Binder design against a bacterial DUF4402 domain-containing protein

Target sequence: MKNYLFILFFSLIGFSLFAQNSASVTVNSRATVIDPIKIDKTVDLDFGNVISAYNPGQVILSPDGSRVAYGVQISNSIPGTVNPAEAVVTHGNNNYSISLPEQFTLYNQENPTQVLVIDQFIIQPQEGNVIDIIKIGGTLNLEANQTSGFYTNSSGFNVTVSYN

Starting binder: MKLLEIIQLNEKYEVAIYKEKKGYAVALEEDGEGRKQIWYFKGPYSEENVEEFIKKVKESKGIED

Predicted complex (target, then binder):
């Protein structure tokens, strides 16, 4: 029997050994875990001292800390404490949103039937990589002959953040 | 903060969009009364986010489509 006859036979067996009855593929997987969004208030919103008048009026406090008064007066000699609100958002370099209320009411500490309304909130973000500093201004509305005193609200207004 | 766009909702209300460095603010403005609501969005401009804001303020103010 010739040797190439055995070689041909083994070649045919070899081809049968390479035939596949199954197939496979590798599939990768990934997951990314991110930190929860966080907001921390660092500075309360404070309009300082306002001098009432016999007409209704407004004090606009900008996020840069400047004030403008209409119909009422503010004094350079007795300004009080003037601060835009400030908060820190920890966002981990993710997209997010901030919402503010339409308005917020302050109550006279000695006579709670007397109120001041804050509205026209404005946001100025100072954006960083993983944290943002958010400054918040607004408009304080006074009635004619607004009752003097200290106006506050122990509940505070909500600044709400969320991942989109 | 720089005004990018105004979307008129009706004779009384409009939505103003302001550019920020890495985001944008969306505000409801009322003629004769000023700004009534403001949201800030960090990230690229999204029509979906603006449409969501518009939907919410329309419901809040009773504005018809």
């Amino acid at each position: 029997m010739k040797n190439y006859l055995f070689i041909l036979f083994f070649s045919l067996i070899g081809f049968s050994l390479f035939a596949q009855n199954s197939a496979s593929v590798t599939v990768n997987s990934r997951a990314t875990v991110i930190d929860p969004i966080k907001i921390d208030k660092t500075v309360d919103l404070d309009f300082g001292n306002v001098i009432s008048a016999y007409n209704p009026g407004q004090v606009i406090l900008s996020p840069d800390g400047s004030r403008v008064a209409y119909g009422v007066q503010i004094s350079n000699s007795i300004p009080g404490t003037v601060n835009p609100a400030e908060a820190v958002v920890t966002h981990g370099n993710n997209n997010y949103s901030i919402s503010l209320p339409e308005q917020f009411t302050l109550y006279n500490q000695e006579n709670p039937t007397q109120v001041l309304v804050i509205d026209q909130f404005i946001i100025q973000p100072q954006e960083g990589n993983v944290i943002d500093i958010i400054k918040i201004g607004g408009t304080l509305n006074l009635e004619a002959n607004q009752t003097s005193g200290f106006y506050t609200n122990s509940s505070g207004f909500n600044v709400t953040v969320s991942y989109n | 903060m720089k005004l990018l766009e105004i979307i008129q909702l009706n004779e009384k209300y409009e939505v103003a969009i302001y550019k920020e460095k890495k985001g944008y603010a969306v505000a409801l403005e009322e003629d004769g009364e000023g700004r009534k609501q403001i949201w800030y969005f960090k990230g690229p401009y999204s029509e979906e986010n603006v449409e969501e804001f518009i939907k919410k303020v329309k419901e809040s103010k009773g504005i018809e489509d």

All structures and binding outcomes here come from computational prediction, not from measurement.

Candidate 1. The changes are E20R, K21H and I38R. Binder loop residues E20 and K21 rest on target P125 and graze target E127, respectively, while strand residue I38 packs against target L100 and I123. With these changes, predicted binding goes down. No reliable pose emerges. A charge between nonpolar side chains may be costly at position 38, but the changes cannot be separated.

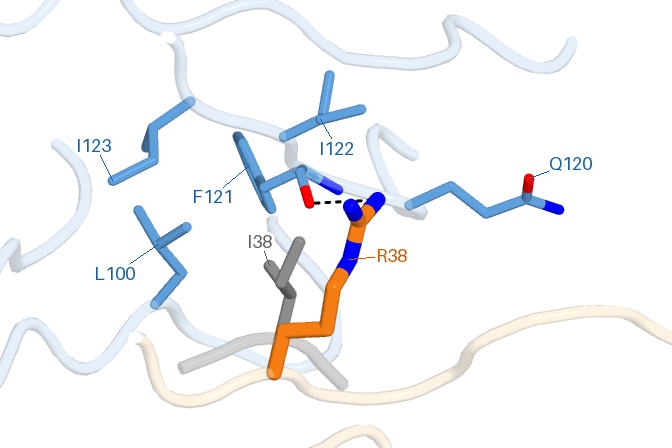
I38R beside target L100, I122 and I123, with the old side chain gray, the new one orange and target residues blue. Only one of the repeated predictions is pictured each time, with dashes for its possible hydrogen bonds; the text follows the consensus of the predictions, so the two can differ.

Candidate 2. The change is E20F, at the loop position lying on target P125. In this variant, predicted recognition of the target is greatly improved over the parent. F20 covers target Q124 as well as P125, and the backbones of binder K21 and G23 gain hydrogen bonds to target E127. An aromatic ring probably suits the proline better than a carboxylate does. This becomes the parent.

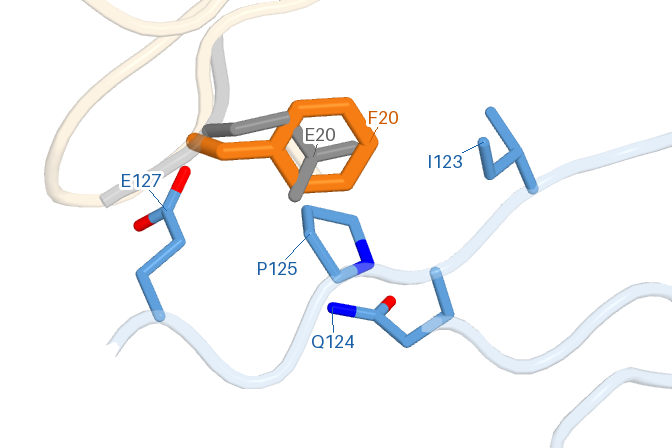
E20F with target Q124, P125 and E127.

Candidate 3. The changes are K21G, I38H and P44N. K21 bonds through its backbone to target E127, I38 pairs with the backbone of target L100 and packs on L100 and I123, and loop residue P44 brushes target N95. The set is likely very detrimental to binding relative to the parent. The complex has no dependable model. A looser loop or a polar ring on the nonpolar patch could be responsible.

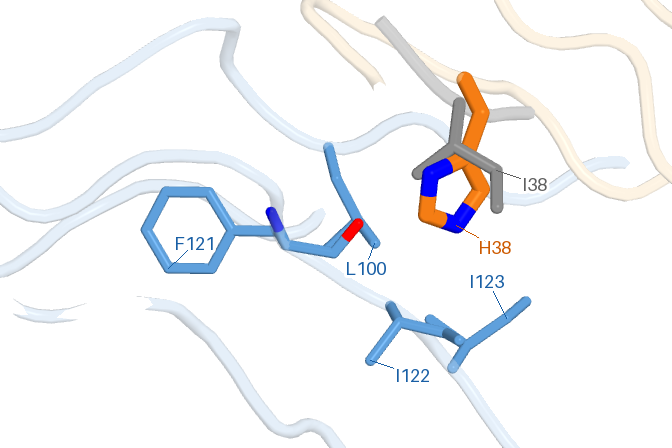
I38H with target L100, I122 and I123.

Candidate 4. The changes are G23A, F41V and K42Q, all in binder strands. G23 hydrogen-bonds to target E127, and F41 lies on target S97. K42 pairs with target Y96, hydrogen-bonds to target H91 and G128, and forms a salt bridge with target D132. The predicted effect on binding is a large reduction. No convincing pose is found. Glutamine cannot keep the salt bridge, though the other changes may also contribute.

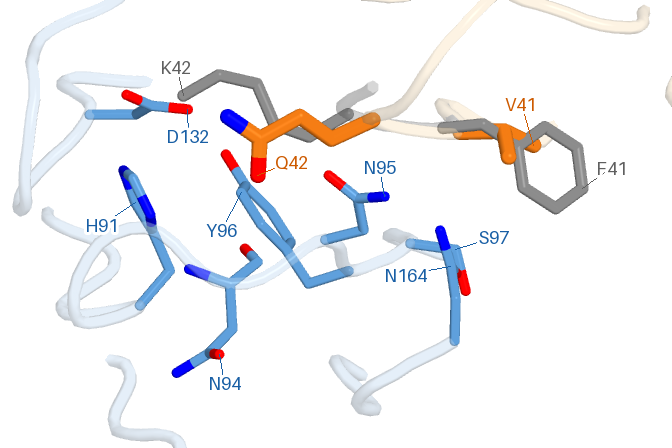
K42Q and F41V with target H91, Y96, S97 and D132.

Candidate 5. The change is K42N, at the lysine that reaches target H91, G128 and D132. The complex is predicted to form much less readily. N42 keeps the backbone pairing with target Y96 but otherwise meets only target N94 and N95. Asparagine seems too short for the lysine's partners, and it has no charge to offer D132.

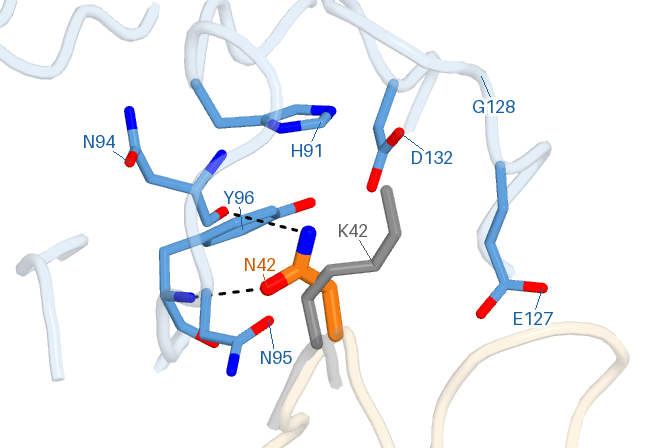
K42N with target H91, N94, N95, Y96 and D132.

Candidate 6. The changes are F20L, E33L and K42Q. F20 covers target Q124 and P125, strand residue E33 grazes target Q120, and K42 pairs its charge with target D132. With these applied, predicted binding drops sharply. The binder shifts, placing L20 on target E127, L33 near target I122 and Q42 against target N93 to N95. Losing the salt bridge is a plausible contributor, as in candidate 5.

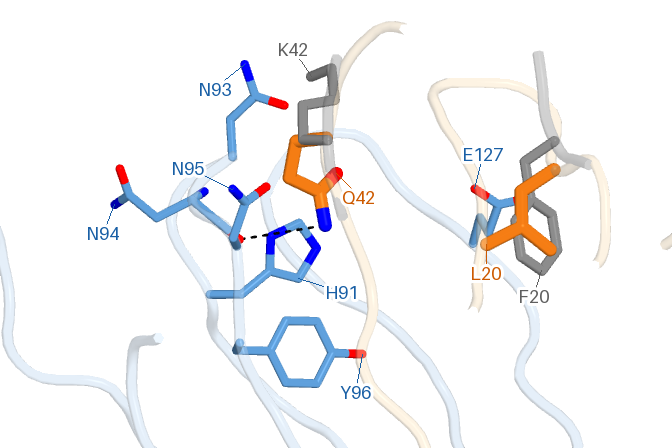
K42Q and F20L with target N93, N94, N95 and E127, the old binder overlaid on the new pose.

Candidate 7. The changes are K22R, W39F and Y40F. Loop residue K22 contacts target E127, and strand residue W39 lies on target S99. Y40 pairs with target I98, packs among target Y96, I123 and P125, and hydrogen-bonds to E127. Modelled recognition is far poorer than in the parent. R22 retains E127, but the strand slips: F40 pairs with Y96, and F39 moves toward target N95 to S97. The tyrosine hydroxyl or the bulk of tryptophan may help hold the strand in register.

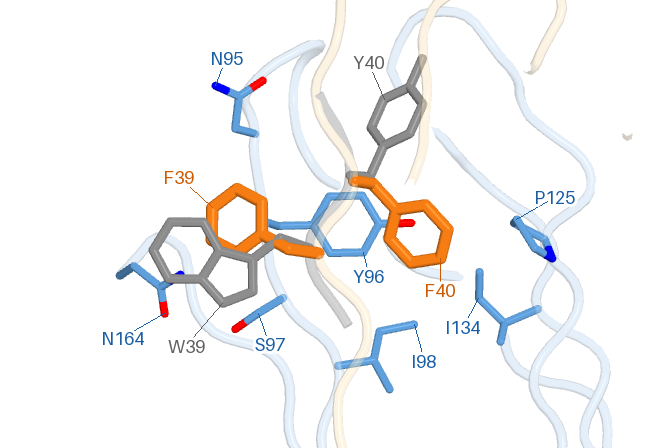
Y40F and W39F with target Y96, S97, I98 and P125, the old binder overlaid on the new pose.

Candidate 8. The changes are Q37D, K42F and N49D. Strand residue Q37 and helix residue N49 lightly touch target L100 and N164, respectively, and K42 bridges to target D132. Together the changes are likely very harmful to binding. D37 sits close to the like-charged target E102, and D49 has no stable contact. F42 packs among target Y96, I98, I123 and P125 without the salt bridge. Repulsion and the lost charge pair could both matter.

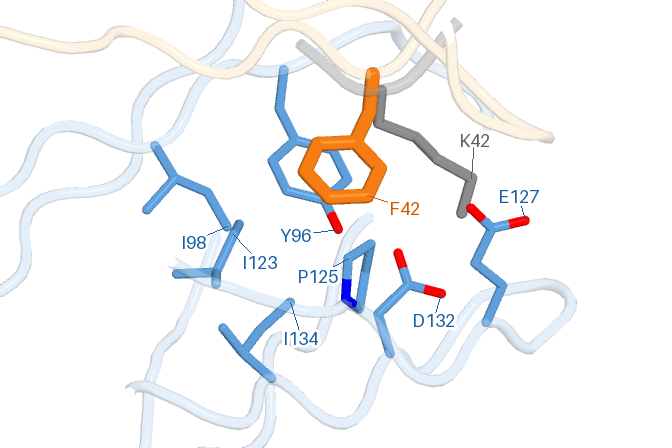
K42F with target Y96, I98, I123, P125 and D132.

Candidate 9. The change is K42R, again at the partner of target H91, G128 and D132. The computed effect on binding is an improvement. R42 keeps the Y96 pairing, the G128 bond and the D132 salt bridge, though the H91 bond is absent. Arginine preserves reach and charge and may engage the carboxylate more favorably, but no new contact explains the gain. This is the new parent.

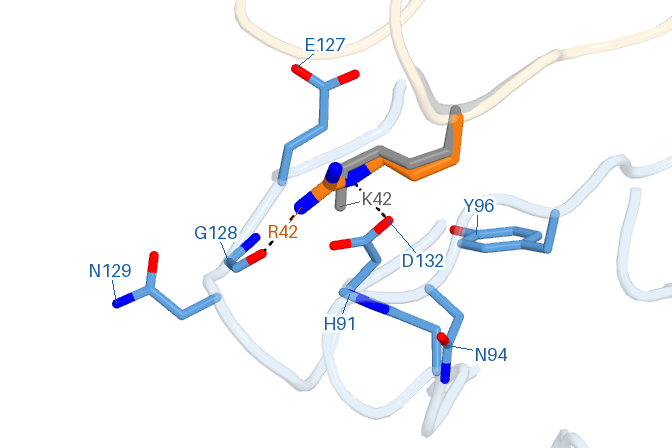
K42R with target Y96, E127, G128 and D132.

Candidate 10. The change is E33R, where the glutamate only skims target Q120. The complex is expected to form much less readily. R33 packs on Q120 and hydrogen-bonds to target T139, but the pose moves. Binder R35 loses its hold on Q120, and binder G23 its bond to target E127. In this parent, the new contacts seem to come at the expense of established ones.

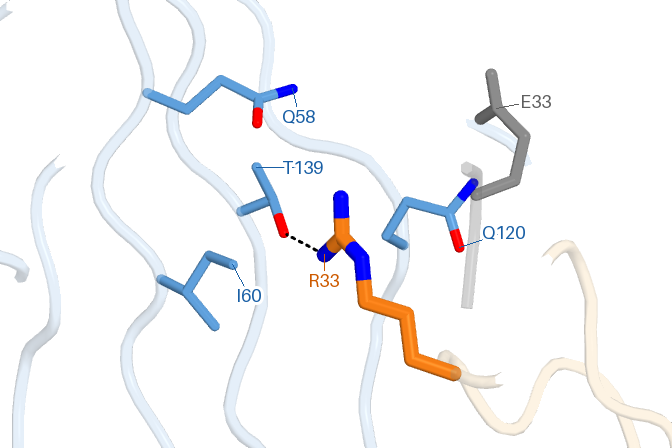
E33R with target Q120 and T139, the old binder overlaid on the new pose.

Candidate 11. The change is F41Y, at the ring resting on target S97. If it is applied, predicted binding stays about flat. Y41 makes the same contact, and its hydroxyl apparently finds no partner on the target. The parent keeps F41.

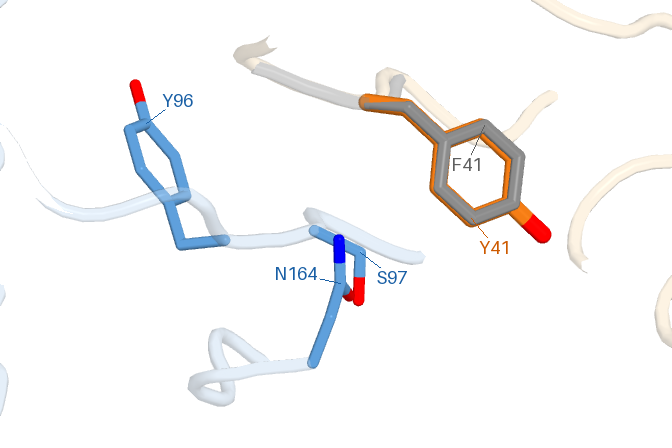
F41Y with target Y96, S97 and N164.

Candidate 12. The changes are M1I, Y40Q and R42Y. Terminal M1 brushes target I122 to Q124, Y40 sits among target Y96, I98, I123 and P125, and R42 bridges to target D132. Predicted recognition is much poorer than in the parent. No trustworthy pose results. Removing both the ring at 40 and the charge at 42 probably strips away major anchors, though neither is tested alone here.

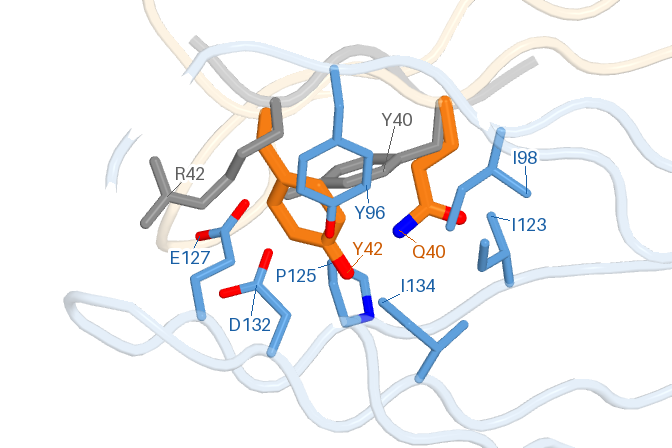
R42Y and Y40Q with target Y96, I98, P125 and D132, the variant overlaid on the parent's pose.

Candidate 13. The change is G43P, at a loop glycine in slight contact with target N95. It is likely very detrimental to binding. P43 packs on N95, which does not explain the loss. Proline may restrict the backbone right beside binder R42.

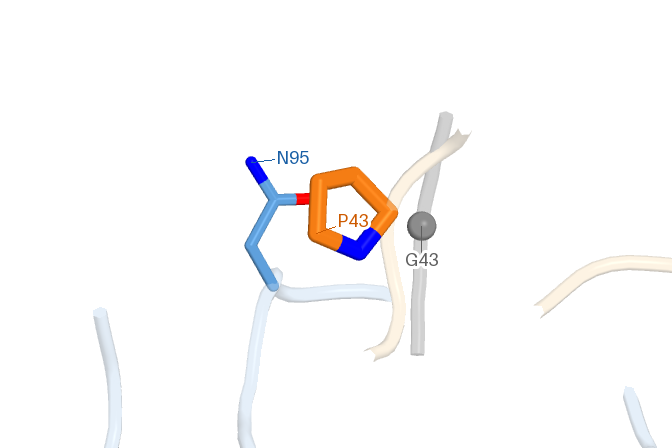
G43P with target N95.

Candidate 14. The changes are E33R, I38M and P44I. E33 and P44 graze target Q120 and N95, respectively, and I38 packs on target L100 and I123. The predicted effect on binding is an improvement. M38 keeps the backbone pairing with L100 and packs on target I122 and I123. R33 only skims Q120, and I44 has no lasting contact. Binder K36 gains a salt bridge to target E102, and binder Q37 a hydrogen bond to target S99. Flexible methionine may let the strand settle, but credit cannot be assigned. Since E33R alone fared badly, its effect appears to depend on context. All three changes pass into the new parent.

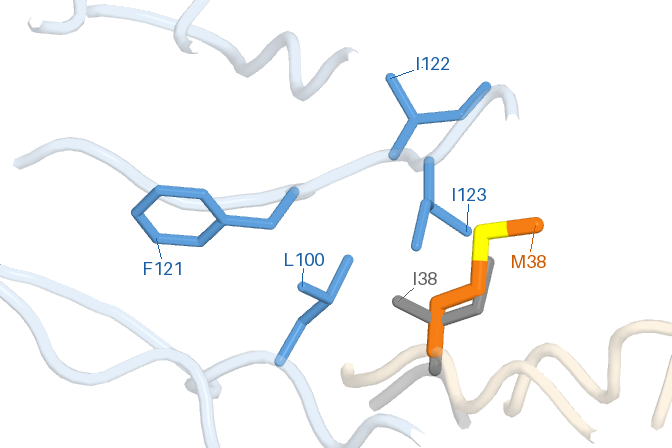
I38M with target L100, I122 and I123.

Candidate 15. The change is R42N. In this parent, R42 contacts target H91, Y96, G128 and D132. The complex is predicted to form far less readily. N42 bonds instead to target N93 and N95, and binder Q37 and W39 lose their hydrogen bonds to target S99. As in candidate 5, a short, neutral side chain seems unable to anchor this end of the strand.

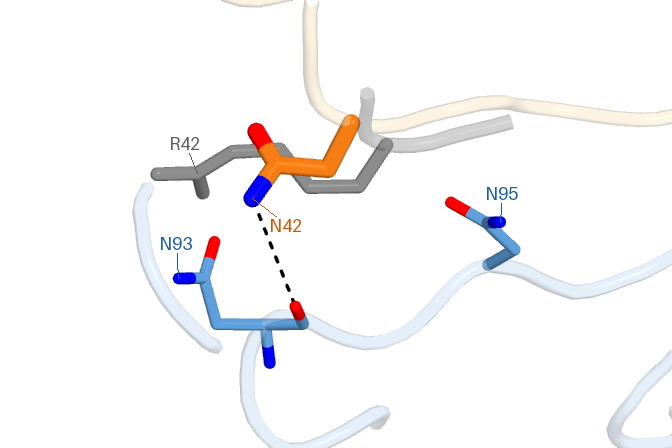
R42N with target N93 and N95, the old binder overlaid on the new pose.

Candidate 16. The changes are M38H, W39Y and K61E. M38 pairs with target L100 and packs on target I122 and I123, W39 hydrogen-bonds to target S99, and helix residue K61 forms a salt bridge with target E102. With these applied, predicted binding falls steeply. H38 bonds to the I123 backbone but loses the L100 pairing, Y39 merely packs on S99, and E61 puts a negative charge beside E102. Any of these could contribute.

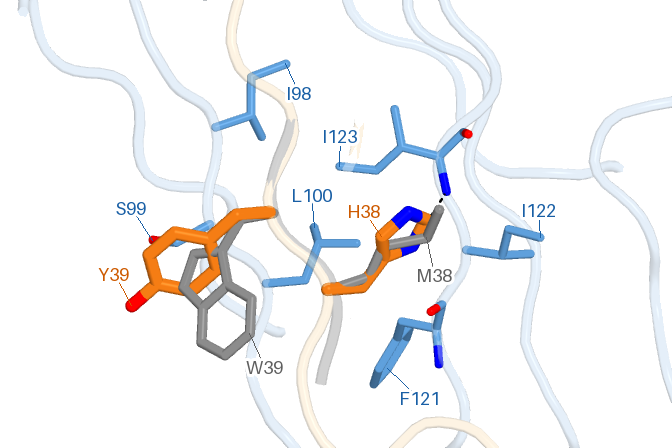
M38H and W39Y with target S99, L100, I122 and I123.

Candidate 17. The change is Y40E, at the ring that packs among target Y96, I98, I123 and P125 and hydrogen-bonds to target E127. Modelled recognition is far poorer than in the parent. No credible pose remains. Glutamate probably fails to fill this largely nonpolar site and would also bring a like charge near E127.

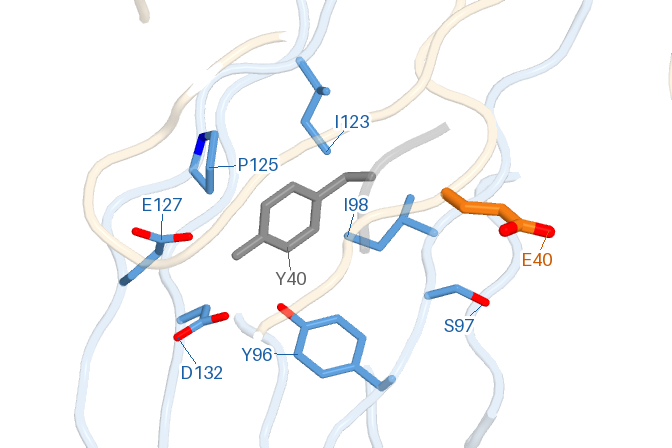
Y40E with target Y96, I98, I123, P125 and E127.

Candidate 18. The change is F20M, at the ring lying on target P125. It is likely detrimental to binding relative to the parent. M20 still meets P125 and also touches target E127. A flat ring probably fits the proline better than a flexible chain does. The parent keeps F20.

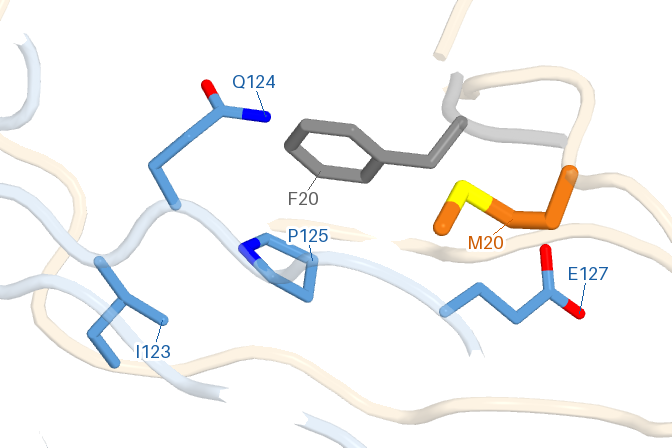
F20M with target Q124, P125 and E127.

The best design is candidate 14, which carries E20F, E33R, I38M, K42R and P44I. It has a confidently modelled interface and is predicted to bind far better than the starting binder.

Final binder: MKLLEIIQLNEKYEVAIYKFKKGYAVALEEDGRGRKQMWYFRGIYSEENVEEFIKKVKESKGIED

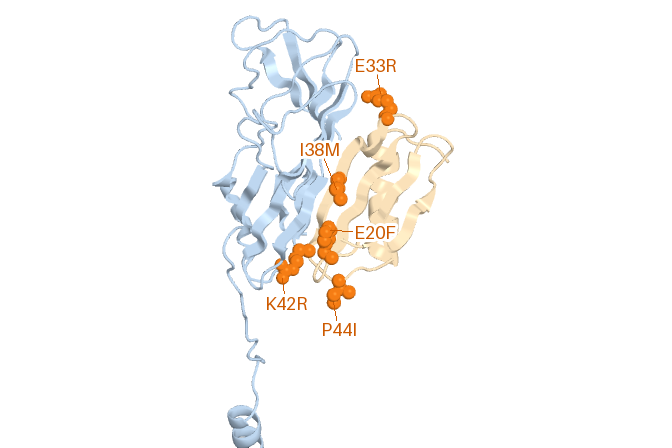
The final complex, with the target pale blue, the binder pale orange and side chains that differ from the start as orange spheres.

The predictions favor a binder strand, residues 35 to 42, that pairs with the target backbone at Y96, I98 and L100. Position 42 does best with a long, positive side chain reaching target D132, with arginine ahead of lysine. Position 40 favors tyrosine, which packs among target Y96, I98, I123 and P125 while bonding to E127. Position 20 favors phenylalanine on target P125, beside a loop whose backbone also binds E127.

With less certain support, the predictions favor methionine or isoleucine at 38 against target I123, tryptophan at 39 on target S99, and lysines at 36 and 61 near target E102. Position 41 accepts phenylalanine or tyrosine. They disfavor a short, neutral residue at 42, glutamate at 40, proline at 43, and E33R without its accompanying changes. Acidic residues near target E102 and polar residues at 38 also look unfavorable, though they were tried only alongside other changes.